Researcher: A lone tryptophan sits among the small and oily side chains of a mostly helical site on our target, an ANTAR domain-containing protein.

The target sequence is: MERASHDSGDAADRLRELQKEVEQLKEAVTSHAVVDQAIGMVVALGRITPEQGWTVLKEVSQHTNTKLRHVAELVLAWGGGTGEMPEEIRAELEKALGRCGPTQIPGTPQE

The starting design, a 67-residue minibinder, is: SLLINQLKGVALFLLRRLGPSSPEEADRIIDEAVEIVIERAGVEDEETIRELREMAEEIKRAVRRAQ

Modelled complex:
């Protein structure tokens, strides 16, 4: 079979696939830590629960068509004072925080 | 754990926004970060609370070393 040409470099191919899997695992771990830290910032900002904080980030991601990790990075940069948050992202963050907070209960003051 | 990372996020946010001018102010802000996580996450487990407070002490030491 012509596709069997990878047999001549089988060990190299398997090493290459293993390296790709390692990089994917590293990326997944890094993304999780970044998102968790951004959840903490949103929890502090909105005085909301971690579950609500995750929902806020997810909604911002969905409404702006921006990857969740990138939203988290923008929040961390903004919260740390090292970057400005794009207006579209900031507007959606404010909207999502409003949906999670006391504005869901008419007339209730923000805590 | 995920609560440890959330604590780091809360602490980072508060430290950078409040800009403490002394180690004592920084310590108070970091302790407040712990209380926020405990309250908002509904943490009741004493061992988990202890772990959060231990991480807070590590953060305090890291902040003092950066000064």
């Amino acid at each position: 079979m012509e596709r069997a040409s990878h047999d001549s470099g089988d060990a190299a191919d398997r090493l290459r696939e293993l390296q790709k899997e390692v990089e994917q695992l590293k990326e997944a771990v890094t993304s999780h830590a970044v998102v968790d830290q951004a959840i903490g910032m949103v929890v502090a900002l909105g005085r909301i629960t971690p579950e609500q904080g995750w929902t806020v980030l997810k909604e911002v991601s969905q409404h702006t068509n921006t990857k969740l990790r990138h939203v988290a990075e923008l929040v961390l940069a903004w919260g740390g004072g090292t970057g400005e948050m794009p207006e579209e992202i900031r507007a959606e963050l404010e909207k999502a925080l409003g949906r999670c907070g006391p504005t869901q209960i008419p007339g209730t003051p923000q805590e | 754990s995920l609560l440890i990372n959330q604590l780091k996020g809360v602490a980072l946010f508060l430290l950078r926004r409040l800009g403490p001018s002394s180690p004592e102010e920084a310590d108070r802000i970091i302790d407040e970060a712990v209380e926020i996580v405990i309250e908002r996450a509904g943490v009741e487990d004493e061992e988990t609370i202890r772990e959060l407070r231990e991480m807070a002490e590590e953060i305090k030491r890291a902040v003092r070393r950066a000064q």

Modeller: All structures and binding effects here are inferred by computation, not measured.

Researcher: In the first round, how's binding affected by N5I+G9Y+R16S?

Modeller: Very negatively, in the prediction. On binder helix 1, Asn5 rests against target Ala33 and Asp36, Gly9 grazes target Gln37, Gly40 and Met41, and Arg16 meets target Gly80. The variant has no reliable placement. Tyrosine may crowd the glycine's spot, but the replacements aren't separated.

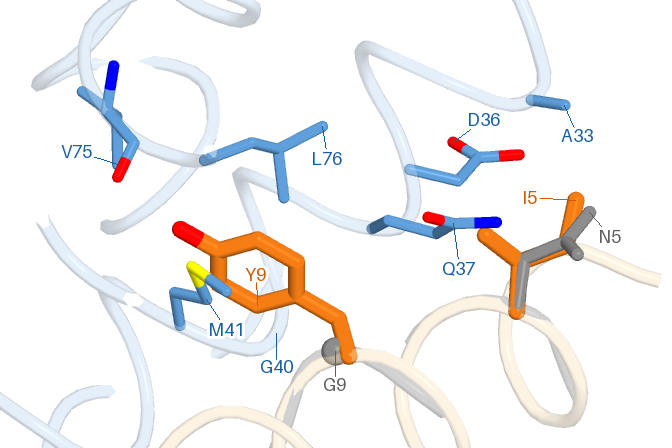
G9Y and N5I on the earlier pose near target Ala33, Asp36, Gly40 and Met41, with old side chains gray, new ones orange and target residues blue. Here and below, any dashes link polar atoms that lie close in one sampled model; the text goes by what most predictions agree on, which may be fewer bonds.

Researcher: Is binding enhanced by N5M alone?

Modeller: No, predicted binding is greatly diminished, with no convincing pose. Target Ala33 and Asp36 may suit a short, polar amide better than a long, oily chain.

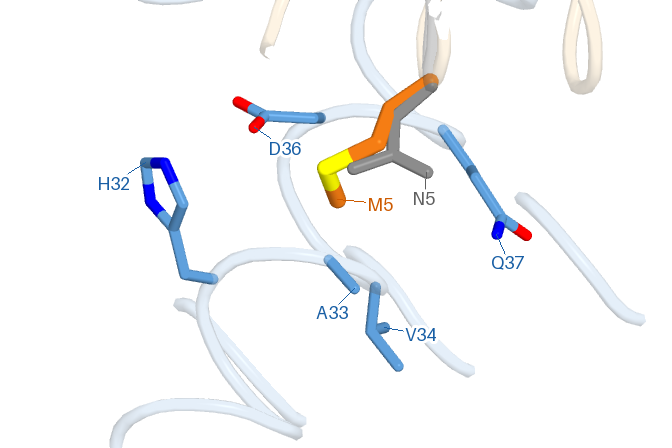
N5M on the earlier pose, near target Ala33, Asp36 and Gln37.

Researcher: Say we put F13L into the binder. Gain, loss, or no real change?

Modeller: A predicted gain, making this the current lead. Phe13 on binder helix 1 touches target Met41, Ala44, Leu45 and Trp78; leucine keeps Met41 and Leu45 and reaches Gly79. The binder shifts, bringing its Gln6 against target Gly40. A smaller hydrophobic group may let the helix settle better.

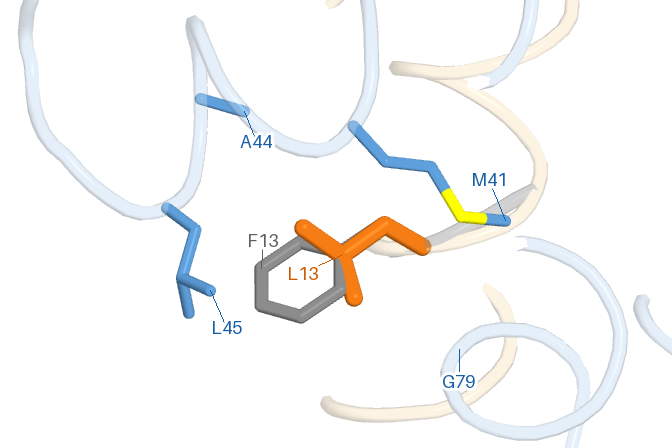
F13L, with the old binder laid onto the new pose, near target Met41, Leu45 and Gly79.

Researcher: Is adding L2E+R40Y+V63N deleterious?

Modeller: Yes, severely so in the prediction. Arg40 on binder helix 2 lies against target Val43 and hydrogen-bonds to the backbone of Arg47 and Ile48, which tyrosine may not reproduce. Binder Leu2 grazes target Asp36, which could repel glutamate, and binder Val63 meets target Ala11. No dependable pose remains, and any of the three could be responsible.

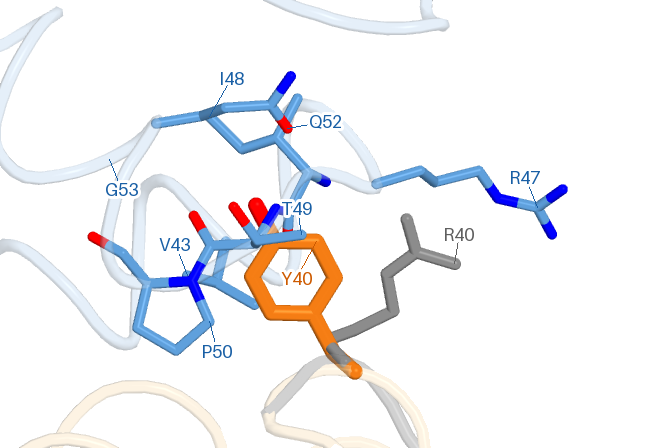
R40Y on the earlier pose, near target Val43, Arg47 and Ile48.

Researcher: Describe how R65H binds compared with the current lead.

Modeller: It is predicted to bind more weakly. The pose moves, yet neither side chain at this helix 3 position steadily touches the target, so the contacts don't explain it.

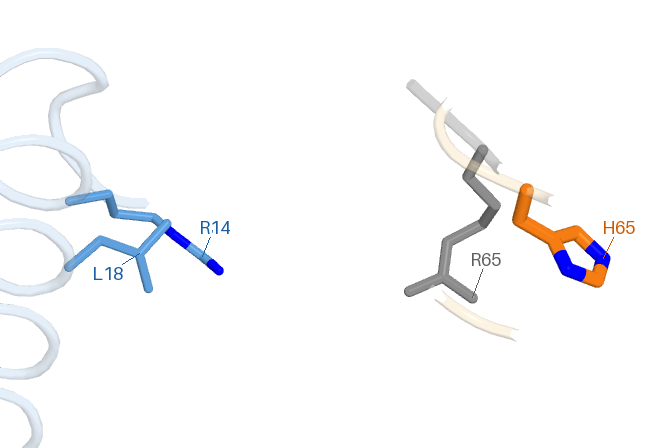
R65H, with target Arg14 and Leu18.

Researcher: Would L2K hurt the binder's grip?

Modeller: Yes, it is expected to weaken it greatly. Leu2 on binder helix 1 only brushes target Asp36. Lysine might seem a natural partner for that acid, but no credible complex emerges, and so light a contact hardly explains why.

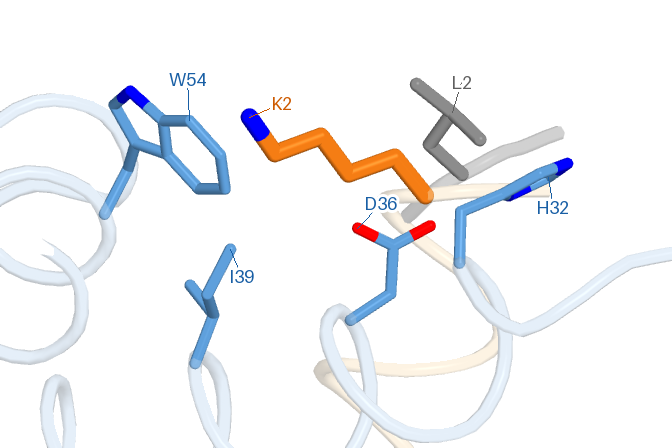
L2K on the earlier pose, near target Asp36 and Ile39.

Researcher: How's binding affected by Q6S?

Modeller: Very negatively, as modelled. Gln6 on binder helix 1 spans target Asp36, Ile39, Gly40 and Pro50. Serine is probably too short to cover that largely nonpolar patch, and the binder's placement becomes uncertain.

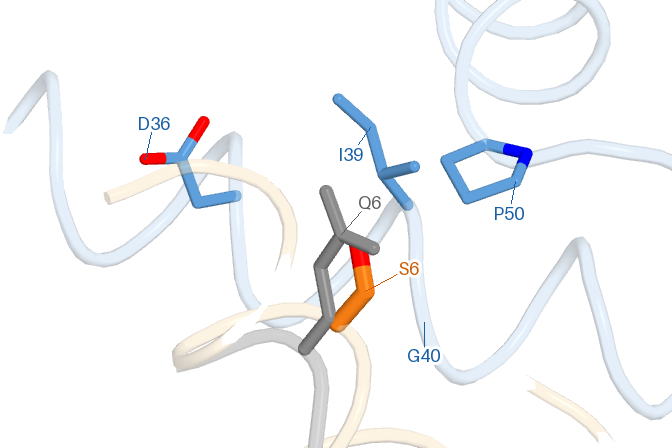
Q6S, with target Asp36, Ile39, Gly40 and Pro50.

Researcher: Is binding enhanced by N5S+G19H+P20H?

Modeller: No, computed binding is sharply diminished, leaving no trustworthy pose. Binder Gly19 and Pro20 sit in a loop without lasting target contact. Shortening binder Asn5 beside target Ala33 and Asp36 is one suspect; altering the loop's shape is another.

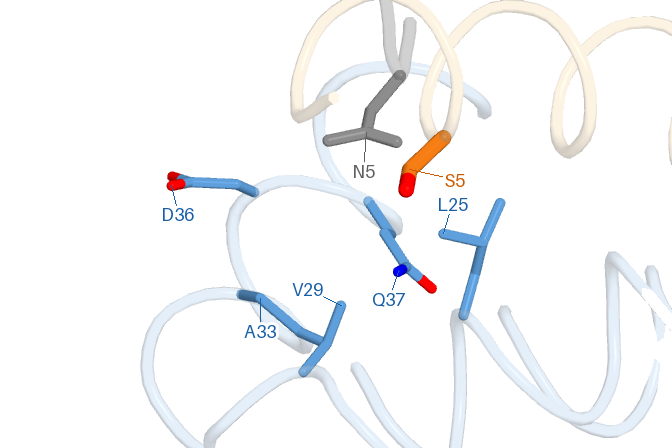
N5S, with target Ala33, Asp36 and Gln37.

Researcher: Say we introduce G9W+L12W+L13I. Gain, loss, or no real change?

Modeller: A large predicted loss, with no settled arrangement. Binder Gly9 skims target Gln37 and Gly40, while binder Leu12 and Leu13 both lean on target Met41. Two tryptophans may overfill this face of helix 1, though isoleucine's branching could also matter.

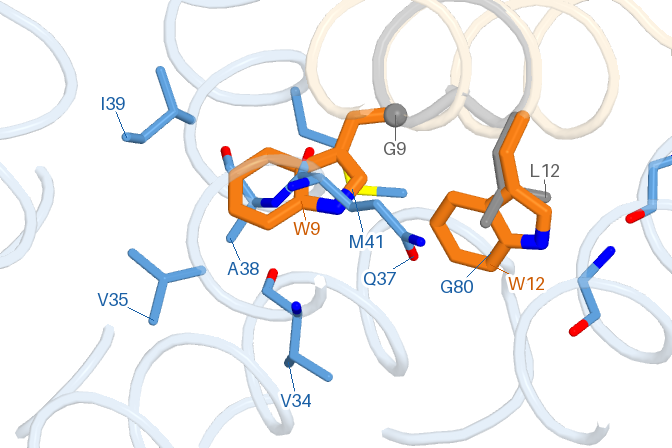
G9W and L12W on the earlier pose, near target Gln37, Met41 and Gly80.

Researcher: Is L13M deleterious?

Modeller: Yes, strongly so by prediction. Binder Leu13 fits against target Met41, Leu45 and Gly79, whereas methionine yields no reliable pose. Both are hydrophobic, so shape or methionine's greater flexibility probably matters.

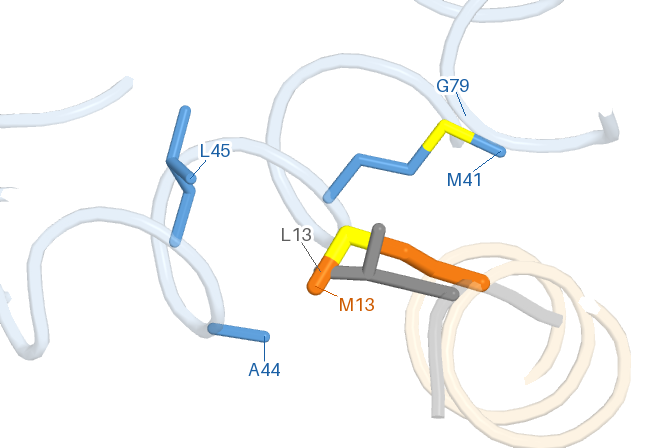
L13M, with target Met41, Ala44, Leu45 and Gly79.

Researcher: How does L15E compare with the current lead?

Modeller: It is modelled to bind far more weakly. Leu15 on binder helix 1 touches target Ala12, and the variant cannot be placed with confidence. A charge may be costly at that nonpolar contact.

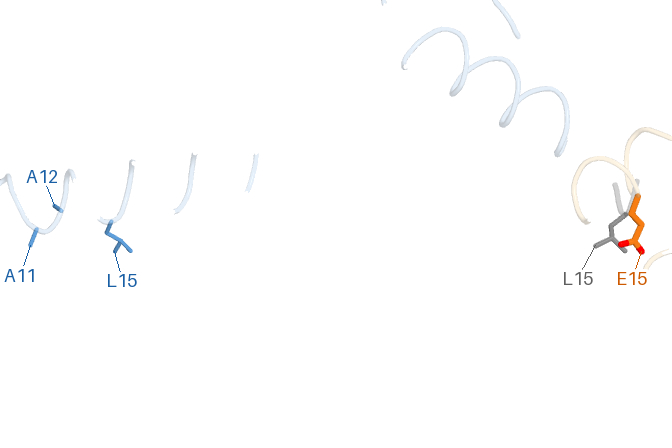
L15E, with target Ala11, Ala12 and Leu15.

Researcher: Would A11L+P20L+A62N hurt the grip?

Modeller: Yes, predicted binding weakens greatly, and no clear pose survives. Ala11 on binder helix 1 grazes target Leu15, Ala62 on helix 3 grazes target Arg14, and the loop's Pro20 has no steady partner. These sparse contacts don't identify a cause.

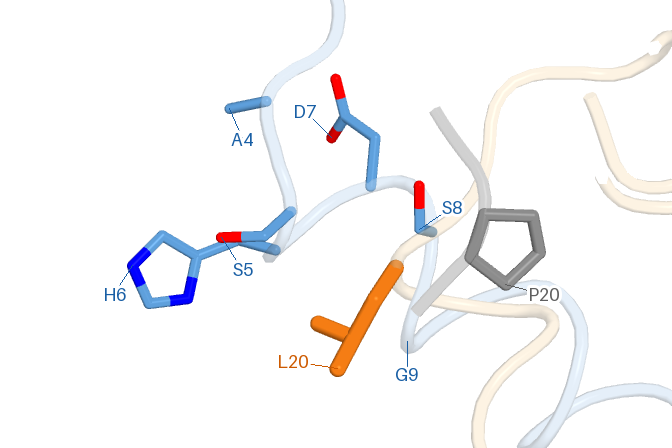
P20L on the earlier pose, with target Ser5, His6 and Asp7.

Researcher: How's binding affected by A11L alone?

Modeller: Very negatively in the prediction, so this replacement suffices for a large loss. Leucine may be too bulky where alanine just reaches target Leu15, though without a dependable pose that remains an inference.

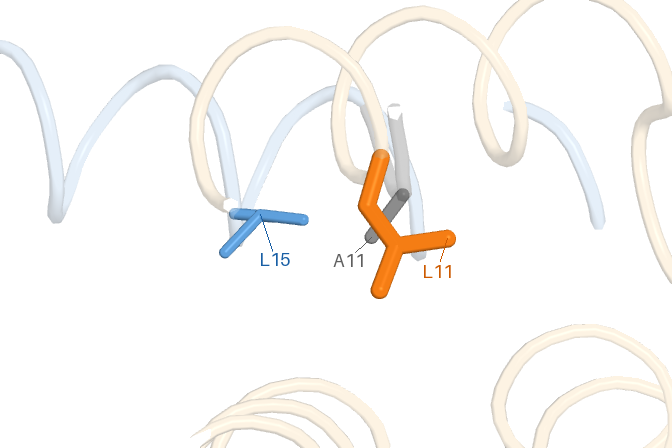
A11L on the earlier pose, with target Leu15.

Researcher: Is binding enhanced by V10A?

Modeller: Yes, predicted binding is greatly enhanced, and V10A joins F13L in the current lead. Val10 on binder helix 1 presses on target Gly40 and Ala44; alanine merely skims them and Met41. Meanwhile, binder Leu13 and Leu14 gain contact with target Ala44, and binder Ile36 with target Arg47. Valine may act as a wedge whose removal lets its neighbours close in.

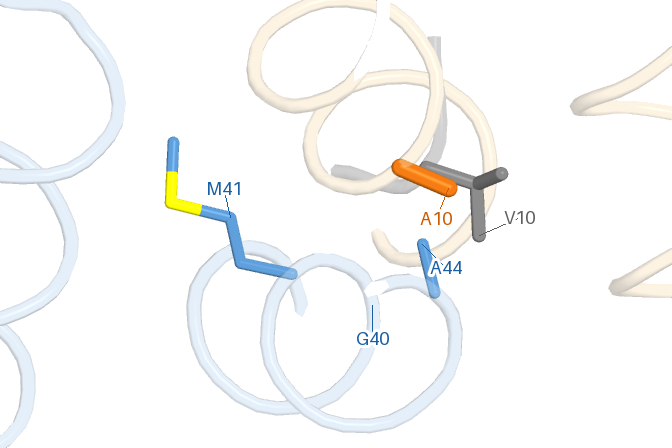
V10A, with target Gly40, Met41 and Ala44.

Researcher: Say we add A10Q+R40W+A41E. Gain, loss, or no real change?

Modeller: A large computed loss, with no convincing complex. Glutamine restores bulk opposite target Gly40, tryptophan removes the arginine that bonds to target Arg47's backbone, and glutamate puts charge where binder Ala41 meets target Pro50. Each could contribute.

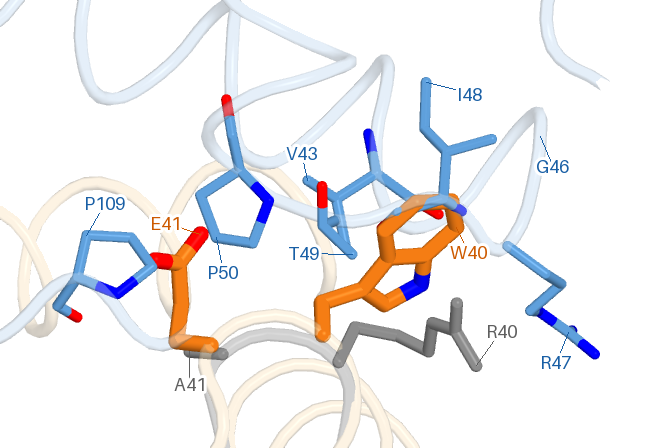
R40W and A41E on the earlier pose, near target Val43, Arg47 and Pro50.

Researcher: Is L13S+L14M+E32I deleterious?

Modeller: Yes, severely, as modelled, and the pose becomes uncertain. Binder Leu13 covers target Met41, Ala44, Leu45 and Trp78, an unlikely home for serine. Binder Leu14 also touches target Ala44, and Glu32 on binder helix 2 forms a salt bridge with target Arg47 that isoleucine cannot make. Their shares of the loss are unresolved.

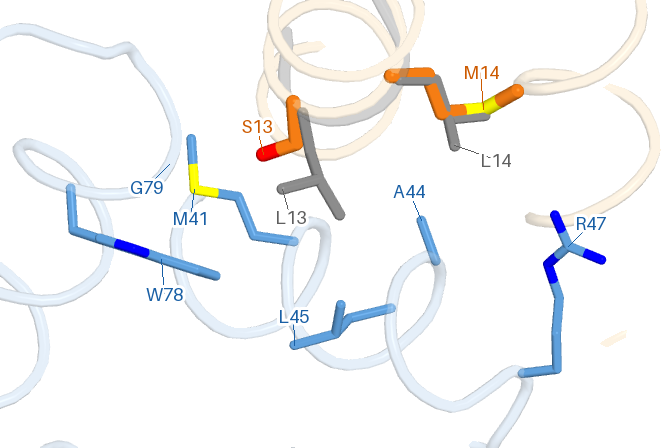
L13S and L14M on the earlier pose, near target Met41, Ala44, Leu45 and Trp78.

Researcher: Describe how L2Y+Q6L+R16N binds compared with the current lead.

Modeller: It is predicted to bind more tightly, and all three are kept. In a shifted pose, binder Tyr2 rests on target Asp36, which leucine only brushes. Binder Leu6 retains glutamine's partners, target Asp36, Ile39, Gly40 and Pro50, perhaps suiting their mostly nonpolar surface better. Binder Asn16 gives up arginine's contact with target Gly81, keeps Gly79 and Gly80, and adds a hydrogen bond to Gly79's backbone. No single replacement can take the credit.

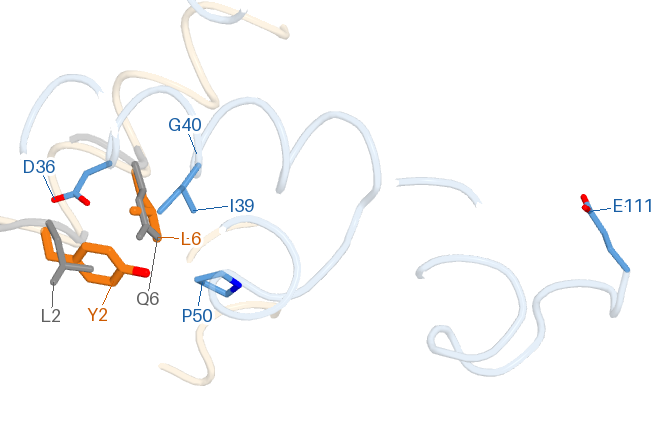
Q6L and L2Y, with target Asp36, Ile39, Gly40 and Pro50.

Researcher: Which design is best overall?

Modeller: The one carrying L2Y+Q6L+V10A+F13L+R16N. It has a confidently modelled interface and is predicted to bind far better than the start.

Its sequence is: SYLINLLKGAALLLLNRLGPSSPEEADRIIDEAVEIVIERAGVEDEETIRELREMAEEIKRAVRRAQ

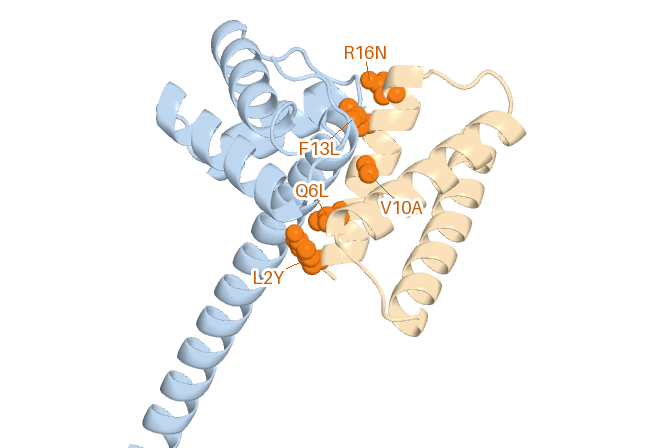
The final complex, with the target pale blue, the binder pale orange and side chains that differ from the start as orange spheres.

Researcher: What does this target want from a binder?

Modeller: The predictions favor a closely fitting helix 1, with small alanine at position 10 opposite target Gly40 and Ala44, and leucine at 13 against target Met41, Leu45 and Trp78. Single replacements support both. Binder Leu12 and Leu14 extend the oily face, while polar Asn5 hydrogen-bonds to target Gln37. Binder Tyr2, Leu6 and Asn16 are favored as a set.

On helix 2, they favor keeping Glu32 and Arg40 for the charge and backbone of target Arg47, and Ala41 against target Pro50, though these change only in combinations.

They argue against methionine at binder position 5 or 13, serine at 6, lysine at 2, leucine at 11, glutamate at 15 and, less strongly, histidine at 65. Large aromatics at 9 also look risky, although that evidence comes only from combined replacements.